Student: The target is PTS lactose/cellobiose transporter subunit IIA from Holdemania: MTAEQLEEICFQIITYAGEARSCFIEALRHAKDADKTKARALLAEGNQHLIEAEKVHMQLIQREANDEPVEIKMILMHAEDLMMSADTIHILIEELIPLL

The starting nanobody, numbered sequentially like the target, is: EVQLLESGGGLVQPGGSLRLSCAASGFTSIDDILSWVRQAPGKGPEWVSGITVYRGYIYYADSVKGRFTISRDNSKNTLYLQMNSLRAEDTAVYYCARLHRRIVQKEGNYRGQGTLVTVSS

Predicted complex (target, then binder):
């Protein structure tokens, strides 16, 4: 894997995770306005973005498991952190919406 | 301490089926991916399939997609691999593995001793 290929994968993860996080936060805002139907639709949309981020990231996990190590760079650390942040926000919003 | 114990390997004819089991003991994290990795004689390891612990999302290598099915029994902490339509190129030692979702935490990756699958006429 070239450094350029790794950067492309990392940018895709960052983009999908950012879109997912935006959806989850917007879902909470609609739930606060008593529109739980729209809130759940936004949760589903955000989850689709997060699935795409994880799918792209799985390419890197596969390479590591095949003894084709991925160079650890700052952009990879950022991408993985952002993806984990989006997943955590998703979990929290799922738990919060029924309480509103 | 984590231990992974594979079973179910053996000799099978091409086109046959085999089911592998992996009994896990010890702690698993919501950030783990439970996986099967195989290593054919004289070749490097090949990741076959994985299932994420928290969400249960399932992934397959292209080489096995449509023929292999990964599953997990949460109550028994057991991972399975159903292998159908087996081919000679599936001959390998199959390892159960616990992989981290973050590459920067790969130091905690762990695999068992493996079980041999031989596909031959």
């Amino acid at each position: 894997m070239t450094a350029e290929q790794l950067e492309e994968i990392c940018f895709q993860i960052i983009t999908y995770a950012g879109e997912a996080r935006s959806c989850f936060i917007e879902a909470l805002r609609h739930a606060k306005d008593a529109d739980k139907t729209k809130a759940r639709a936004l949760l589903a949309e955000g989850n689709q973005h997060l699935i795409e981020a994880e799918k792209v990231h799985m390419q890197l996990i596969q390479r590591e498991a095949n003894d084709e190590p991925v160079e650890i760079k700052m952009i990879l650390m950022h991408a993985e952190d952002l993806m984990m942040s989006a997943d955590t926000i998703h979990i929290l919003i799922e738990e919060l919406i029924p309480l509103l | 301490e984590v231990q992974l114990l594979e079973s179910g390997g053996g000799l099978v004819q091409p086109g046959g089926s085999l089911r592998l089991s992996c009994a896990a003991s010890g702690f698993t994290s919501i950030d783990d991916i439970l996986s099967w990795v195989r290593q054919a004689p004289g070749k490097g390891p090949e990741w076959v399939s994985g299932i994420t612990v928290y969400r249960g999302y399932i992934y397959y290598a292209d080489s096995v997609k449509g023929r292999f099915t990964i599953s997990r029994d949460n109550s028994k902490n057991t991972l399975y691999l159903q292998m159908n339509s087996l081919r000679a190129e599936d001959t390998a030692v199959y390892y159960c593995a616990r992989l981290h979702r973050r590459i920067v935490q790969k130091e905690g990756n762990y695999r068992g001793q493996g079980t041999l699958v031989t596909v031959s006429s």

Tutor: All structures and outcomes here are computed predictions, untested by experiment.

Student: Does the Tyr59Ile, Ile103Glu variant gain or lose affinity?

Tutor: It loses predicted affinity. In the binder's CDR3, Ile103 lies against target Leu60, Ile61, Glu64 and Val70. Glutamate shifts toward target Ile72 and Leu76, with its charge near Glu64 and Glu80, which probably repel it. Binder position 59 touches target Met58 either way.

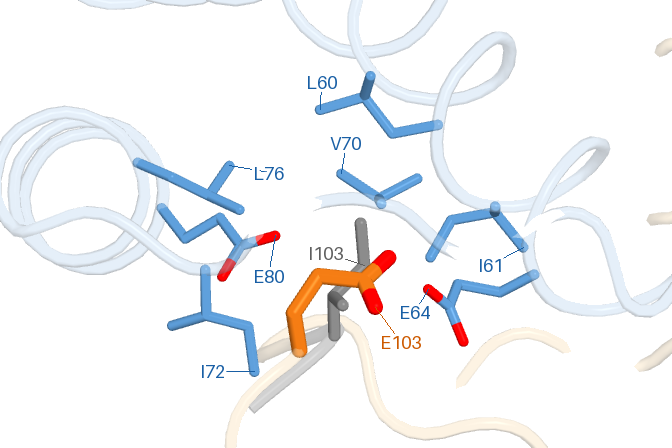
Ile103Glu near target Glu64 and Glu80, with the old side chain gray, the new orange and target residues blue. Each close-up shows one of several predicted models, with close polar atoms joined by dashes; the description keeps to bonds found in a majority of the models.

Student: What happens to binding with Asp31Asn and Ile103Leu?

Tutor: Predicted binding is roughly unchanged. Leucine, also hydrophobic, keeps isoleucine's contacts, including the backbone hydrogen bond to target Glu80. Position 31 in CDR1 only grazes target Met84 in both forms.

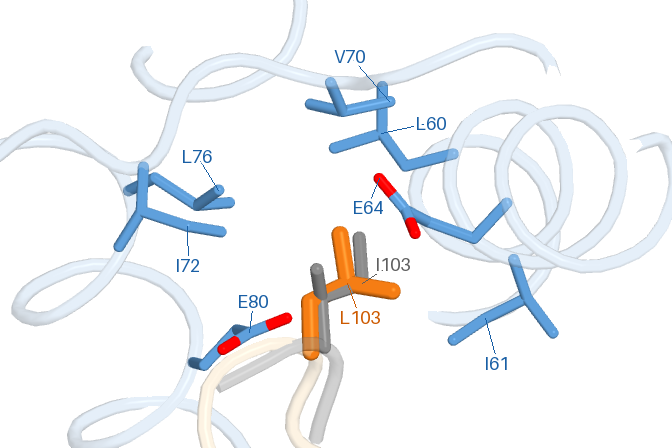
Ile103Leu among target Leu60, Ile61, Val70 and Glu80.

Student: How do Asp31Asn and Tyr57Phe compare with the reference?

Tutor: They probably match the reference, which is still the starting design. In CDR2, phenylalanine stays against target Ile51 but lacks the hydroxyl that bonds to Asn47, suggesting that bond is dispensable.

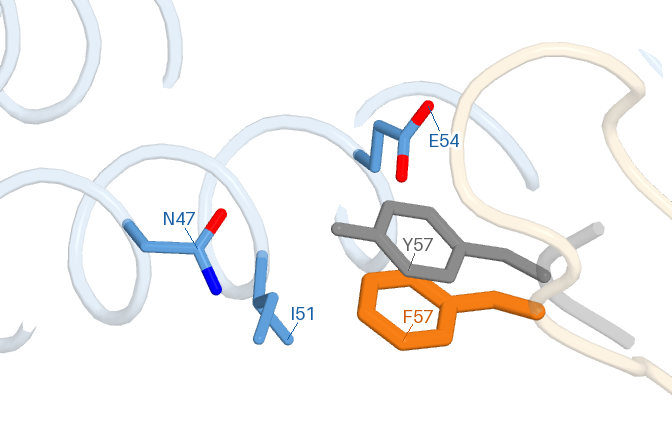
Tyr57Phe beside target Asn47, Ile51 and Glu54.

Student: Tell me whether Ile33Glu with Arg101His gains or loses affinity.

Tutor: It is predicted to lose affinity. Glutamate gives up the binder's hydrophobic contact from position 33 to target Met58 and Ile61. Histidine loses arginine's salt bridges to target Glu54 and Asp87 and its backbone bond to His57. Either edit could be responsible.

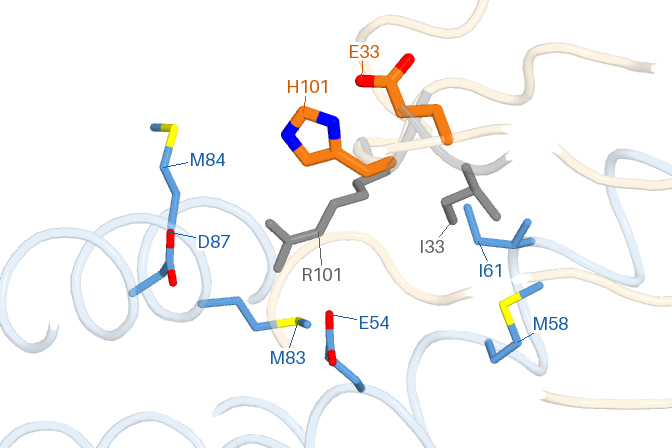
Arg101His and Ile33Glu with target Glu54, Met58, Ile61 and Asp87.

Student: What if we go with Tyr57Thr and Leu99Val?

Tutor: Predicted binding improves, and this variant becomes the reference. Threonine trades tyrosine's contacts with target Asn47 and Ile51 for a hydrogen bond to target Glu54, which binder Thr52 now bonds to as well. The smaller residue may let CDR2 settle around that acid. Binder position 99 makes little contact either way, but its contribution cannot be separated out.

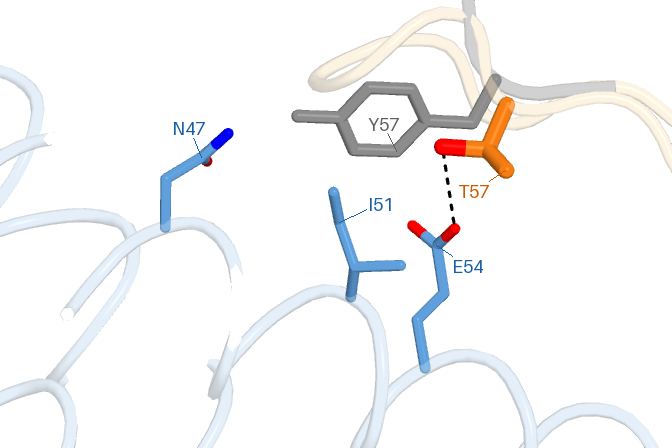
Tyr57Thr beside target Asn47, Ile51 and Glu54.

Student: Evaluate Ile33Val with Arg102Tyr.

Tutor: It probably underperforms the new reference. The shorter valine scarcely reaches target Met58 and Ile61. Tyrosine still lies against target Glu80 and Met84 but, being uncharged, cannot replace arginine's salt bridge to Asp81.

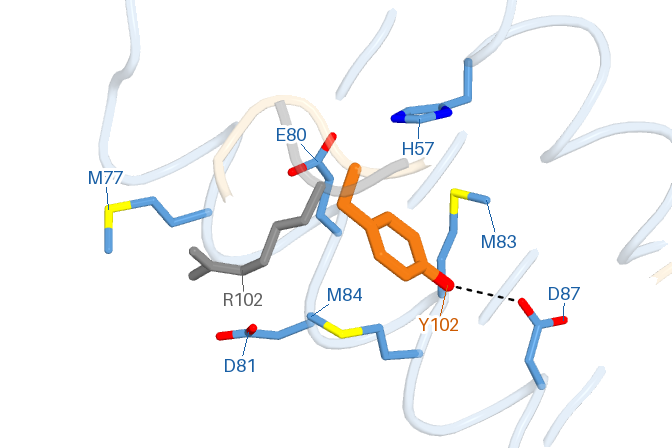
Arg102Tyr near target Glu80, Asp81 and Met84.

Student: Do Tyr54His and Arg55Asn raise or lower affinity?

Tutor: They lower modelled affinity. In the reference, binder Arg55 pairs with target Glu54 and Asp87, while neutral asparagine offers only a hydrogen bond to Glu54. Histidine bonds to both acids but gives up tyrosine's contacts with target His90 and Ile91. Binder Thr52 and Thr57 also release target Glu54, so the polar network seems poorer overall.

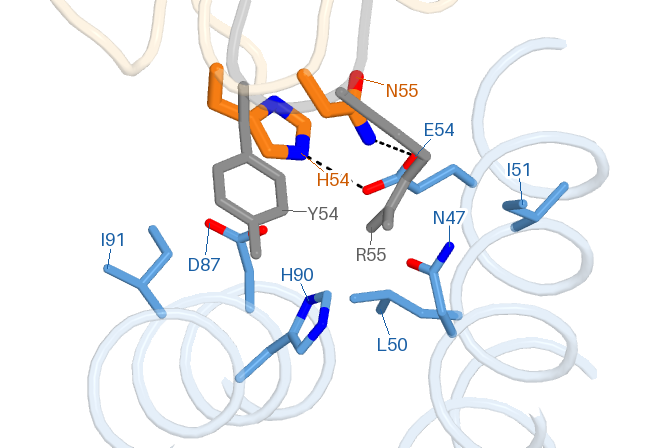
Arg55Asn and Tyr54His with target Glu54, Asp87, His90 and Ile91.

Student: What happens with Tyr54Ile and Thr57Ser?

Tutor: Binding is predicted to improve, and both edits join the reference. Serine keeps the hydrogen bond to target Glu54. Isoleucine stays against target Asp87 but drops tyrosine's contacts with His90 and Ile91. Nothing new forms, so the contacts don't explain the gain.

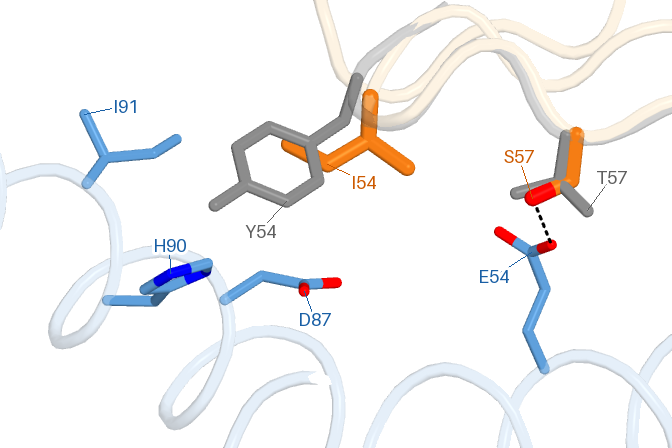
Tyr54Ile and Thr57Ser with target Glu54, Asp87, His90 and Ile91.

Student: How does Ile33Leu with Arg101Ile measure up?

Tutor: It probably falls short of the reference. Leucine still meets target Met58 and Ile61. The new isoleucine touches target Ile61 but forfeits the salt bridge to Asp87 and the backbone bond to His57, which looks like the likelier cost.

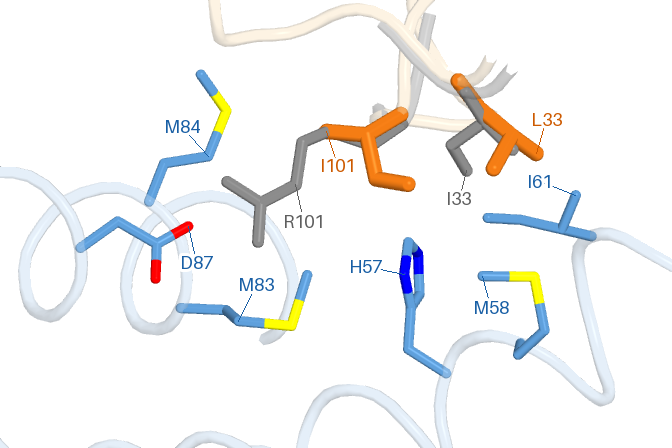
Arg101Ile and Ile33Leu near target His57, Met58, Ile61 and Asp87.

Student: Does the Ile33Met, Arg55Lys variant gain or lose affinity?

Tutor: It loses a great deal of predicted affinity. Lysine keeps the salt bridge to target Asp87 but not to Glu54, which also loses its contact with binder Thr52. Arginine's broad charged group may span the two acids as lysine cannot. Methionine's lost contact with target Ile61 could contribute too.

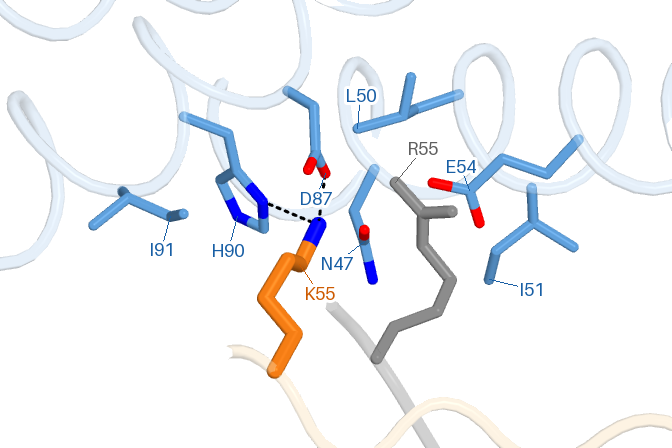
Arg55Lys with target Glu54, Asp87, His90 and Ile91.

Student: What do Ile103Pro and Lys106Arg do to binding?

Tutor: It is expected to weaken. Proline has no backbone NH to donate to target Glu80, and it loses contact with Leu60. Arginine, though still positive, does not keep lysine's salt bridge to target Glu64.

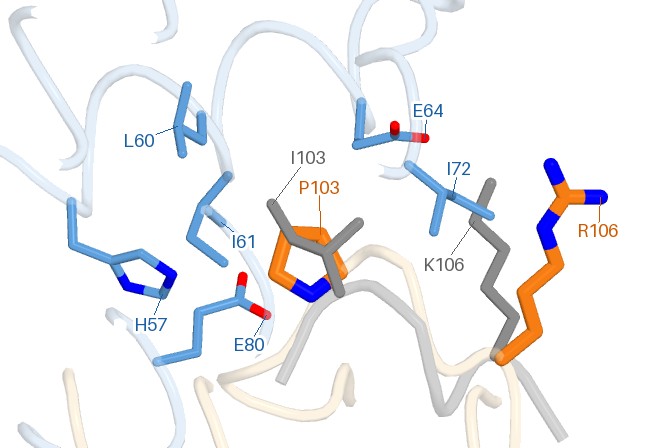
Ile103Pro and Lys106Arg near target Leu60, Glu64 and Glu80.

Student: Evaluate Ile103Pro paired with Val104Gly.

Tutor: It probably underperforms the reference by a wide margin. Proline again loses the bond to target Glu80, along with packing against Leu60 and Glu64. Glycine gains a backbone bond to target Glu64 but has no side chain to cover Ile72 as valine does, and it may loosen the loop.

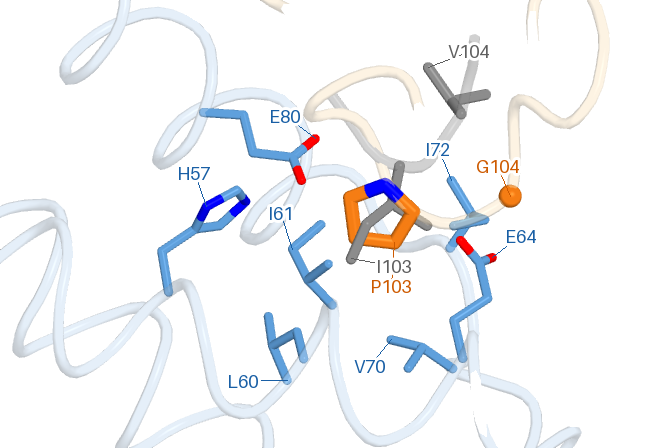
Ile103Pro and Val104Gly near target Glu64, Ile72 and Glu80.

Student: Is affinity gained or lost with Ile33Trp and Val104Tyr?

Tutor: It is lost, according to the prediction. Tryptophan keeps target Met58 and Ile61, while tyrosine keeps target Ile72 and adds Met77. The large rings may fit less comfortably, but the contacts give no clear reason.

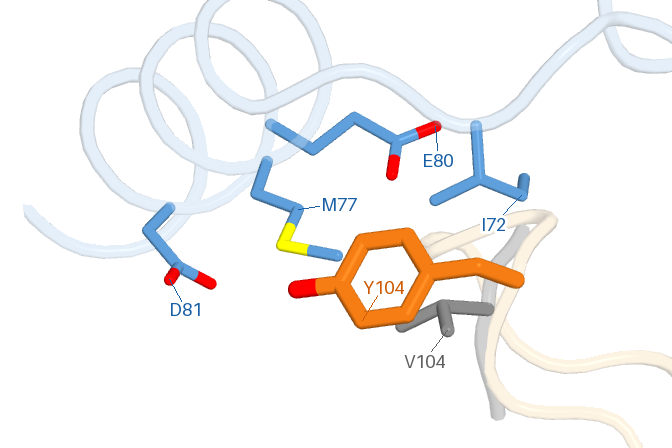
Val104Tyr beside target Ile72 and Met77.

Student: What if we go with Tyr59His and Lys106His?

Tutor: Computed binding gets weaker. Binder His59 retains most of tyrosine's contacts, including the hydrogen bond to target Glu54. Binder His106, shorter than lysine and mostly neutral, loses the salt bridge to target Glu64, plausibly the greater cost.

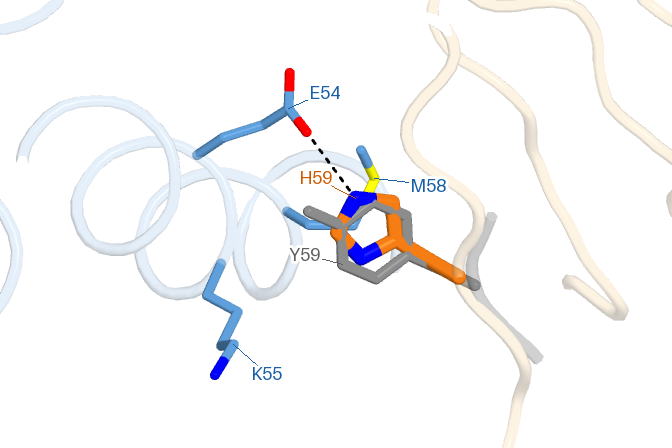
Tyr59His beside target Glu54, Lys55 and Met58.

Student: How do Ser57Tyr and Tyr59Asn compare with the reference?

Tutor: They probably match it, and neither is carried forward. Both positions lose their hydrogen bonds to target Glu54, but binder Tyr57 takes over Tyr59's packing against target Glu54, Lys55 and Met58. One ring apparently stands in for the other.

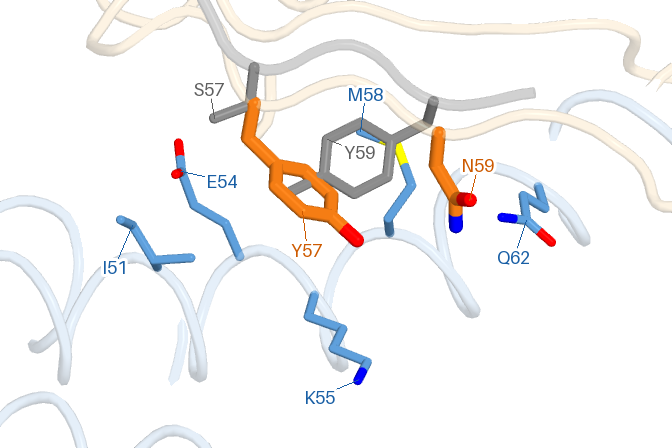
Ser57Tyr and Tyr59Asn with target Glu54, Lys55 and Met58.

Student: Tell me whether His100Asn with Ile103Asp gains or loses affinity.

Tutor: It loses predicted affinity. Neither new residue holds a lasting contact. Binder His100 has little to lose, whereas aspartate removes Ile103's packing and backbone bond, perhaps repelled by target Glu64 and Glu80. Binder Arg101 also lets go of target His57 and Asp87.

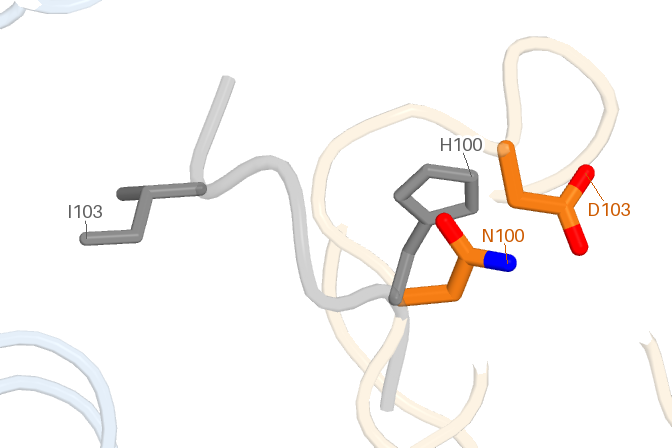
Ile103Asp and His100Asn, with the old binder overlaid on the new pose and no target residue near enough to draw.

Student: Which design is best overall?

Tutor: The one carrying Tyr54Ile, Tyr57Ser and Leu99Val, predicted to be far better than the start, with a confidently modelled interface: EVQLLESGGGLVQPGGSLRLSCAASGFTSIDDILSWVRQAPGKGPEWVSGITVIRGSIYYADSVKGRFTISRDNSKNTLYLQMNSLRAEDTAVYYCARVHRRIVQKEGNYRGQGTLVTVSS

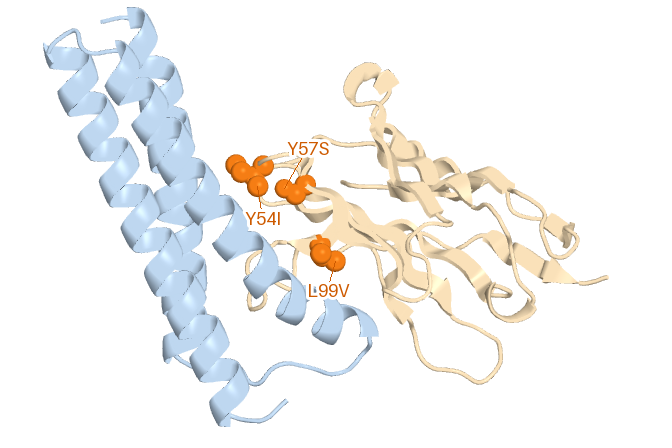
The final complex, with the target pale blue, the binder pale orange and side chains changed from the start as orange spheres.

Student: What does this target want from a binder?

Tutor: The predictions favor positive charges facing its acids: binder Arg55 at target Glu54 and Asp87, Arg101 at Asp87, Arg102 at Asp81 and Lys106 at Glu64. Binder Thr52, Ser57 and Tyr59 add hydrogen bonds around target Glu54, while binder Ile54 rests against target Asp87.

They also favor medium-sized aliphatic side chains on the hydrophobic patches: binder Ile33 on target Met58 and Ile61, isoleucine or leucine at 103 on Leu60 and Ile61, and Val104 on Ile72. The binder's framework Pro45 and Trp47 make contact around target Asn66, though no variant tests them.

They disfavor acids or proline at binder position 103, glycine or a bulky ring at 104, and replacing those positive residues, even with the same charge at 55 or 106. Since every variant pairs two edits, each preference at a single position remains an inference.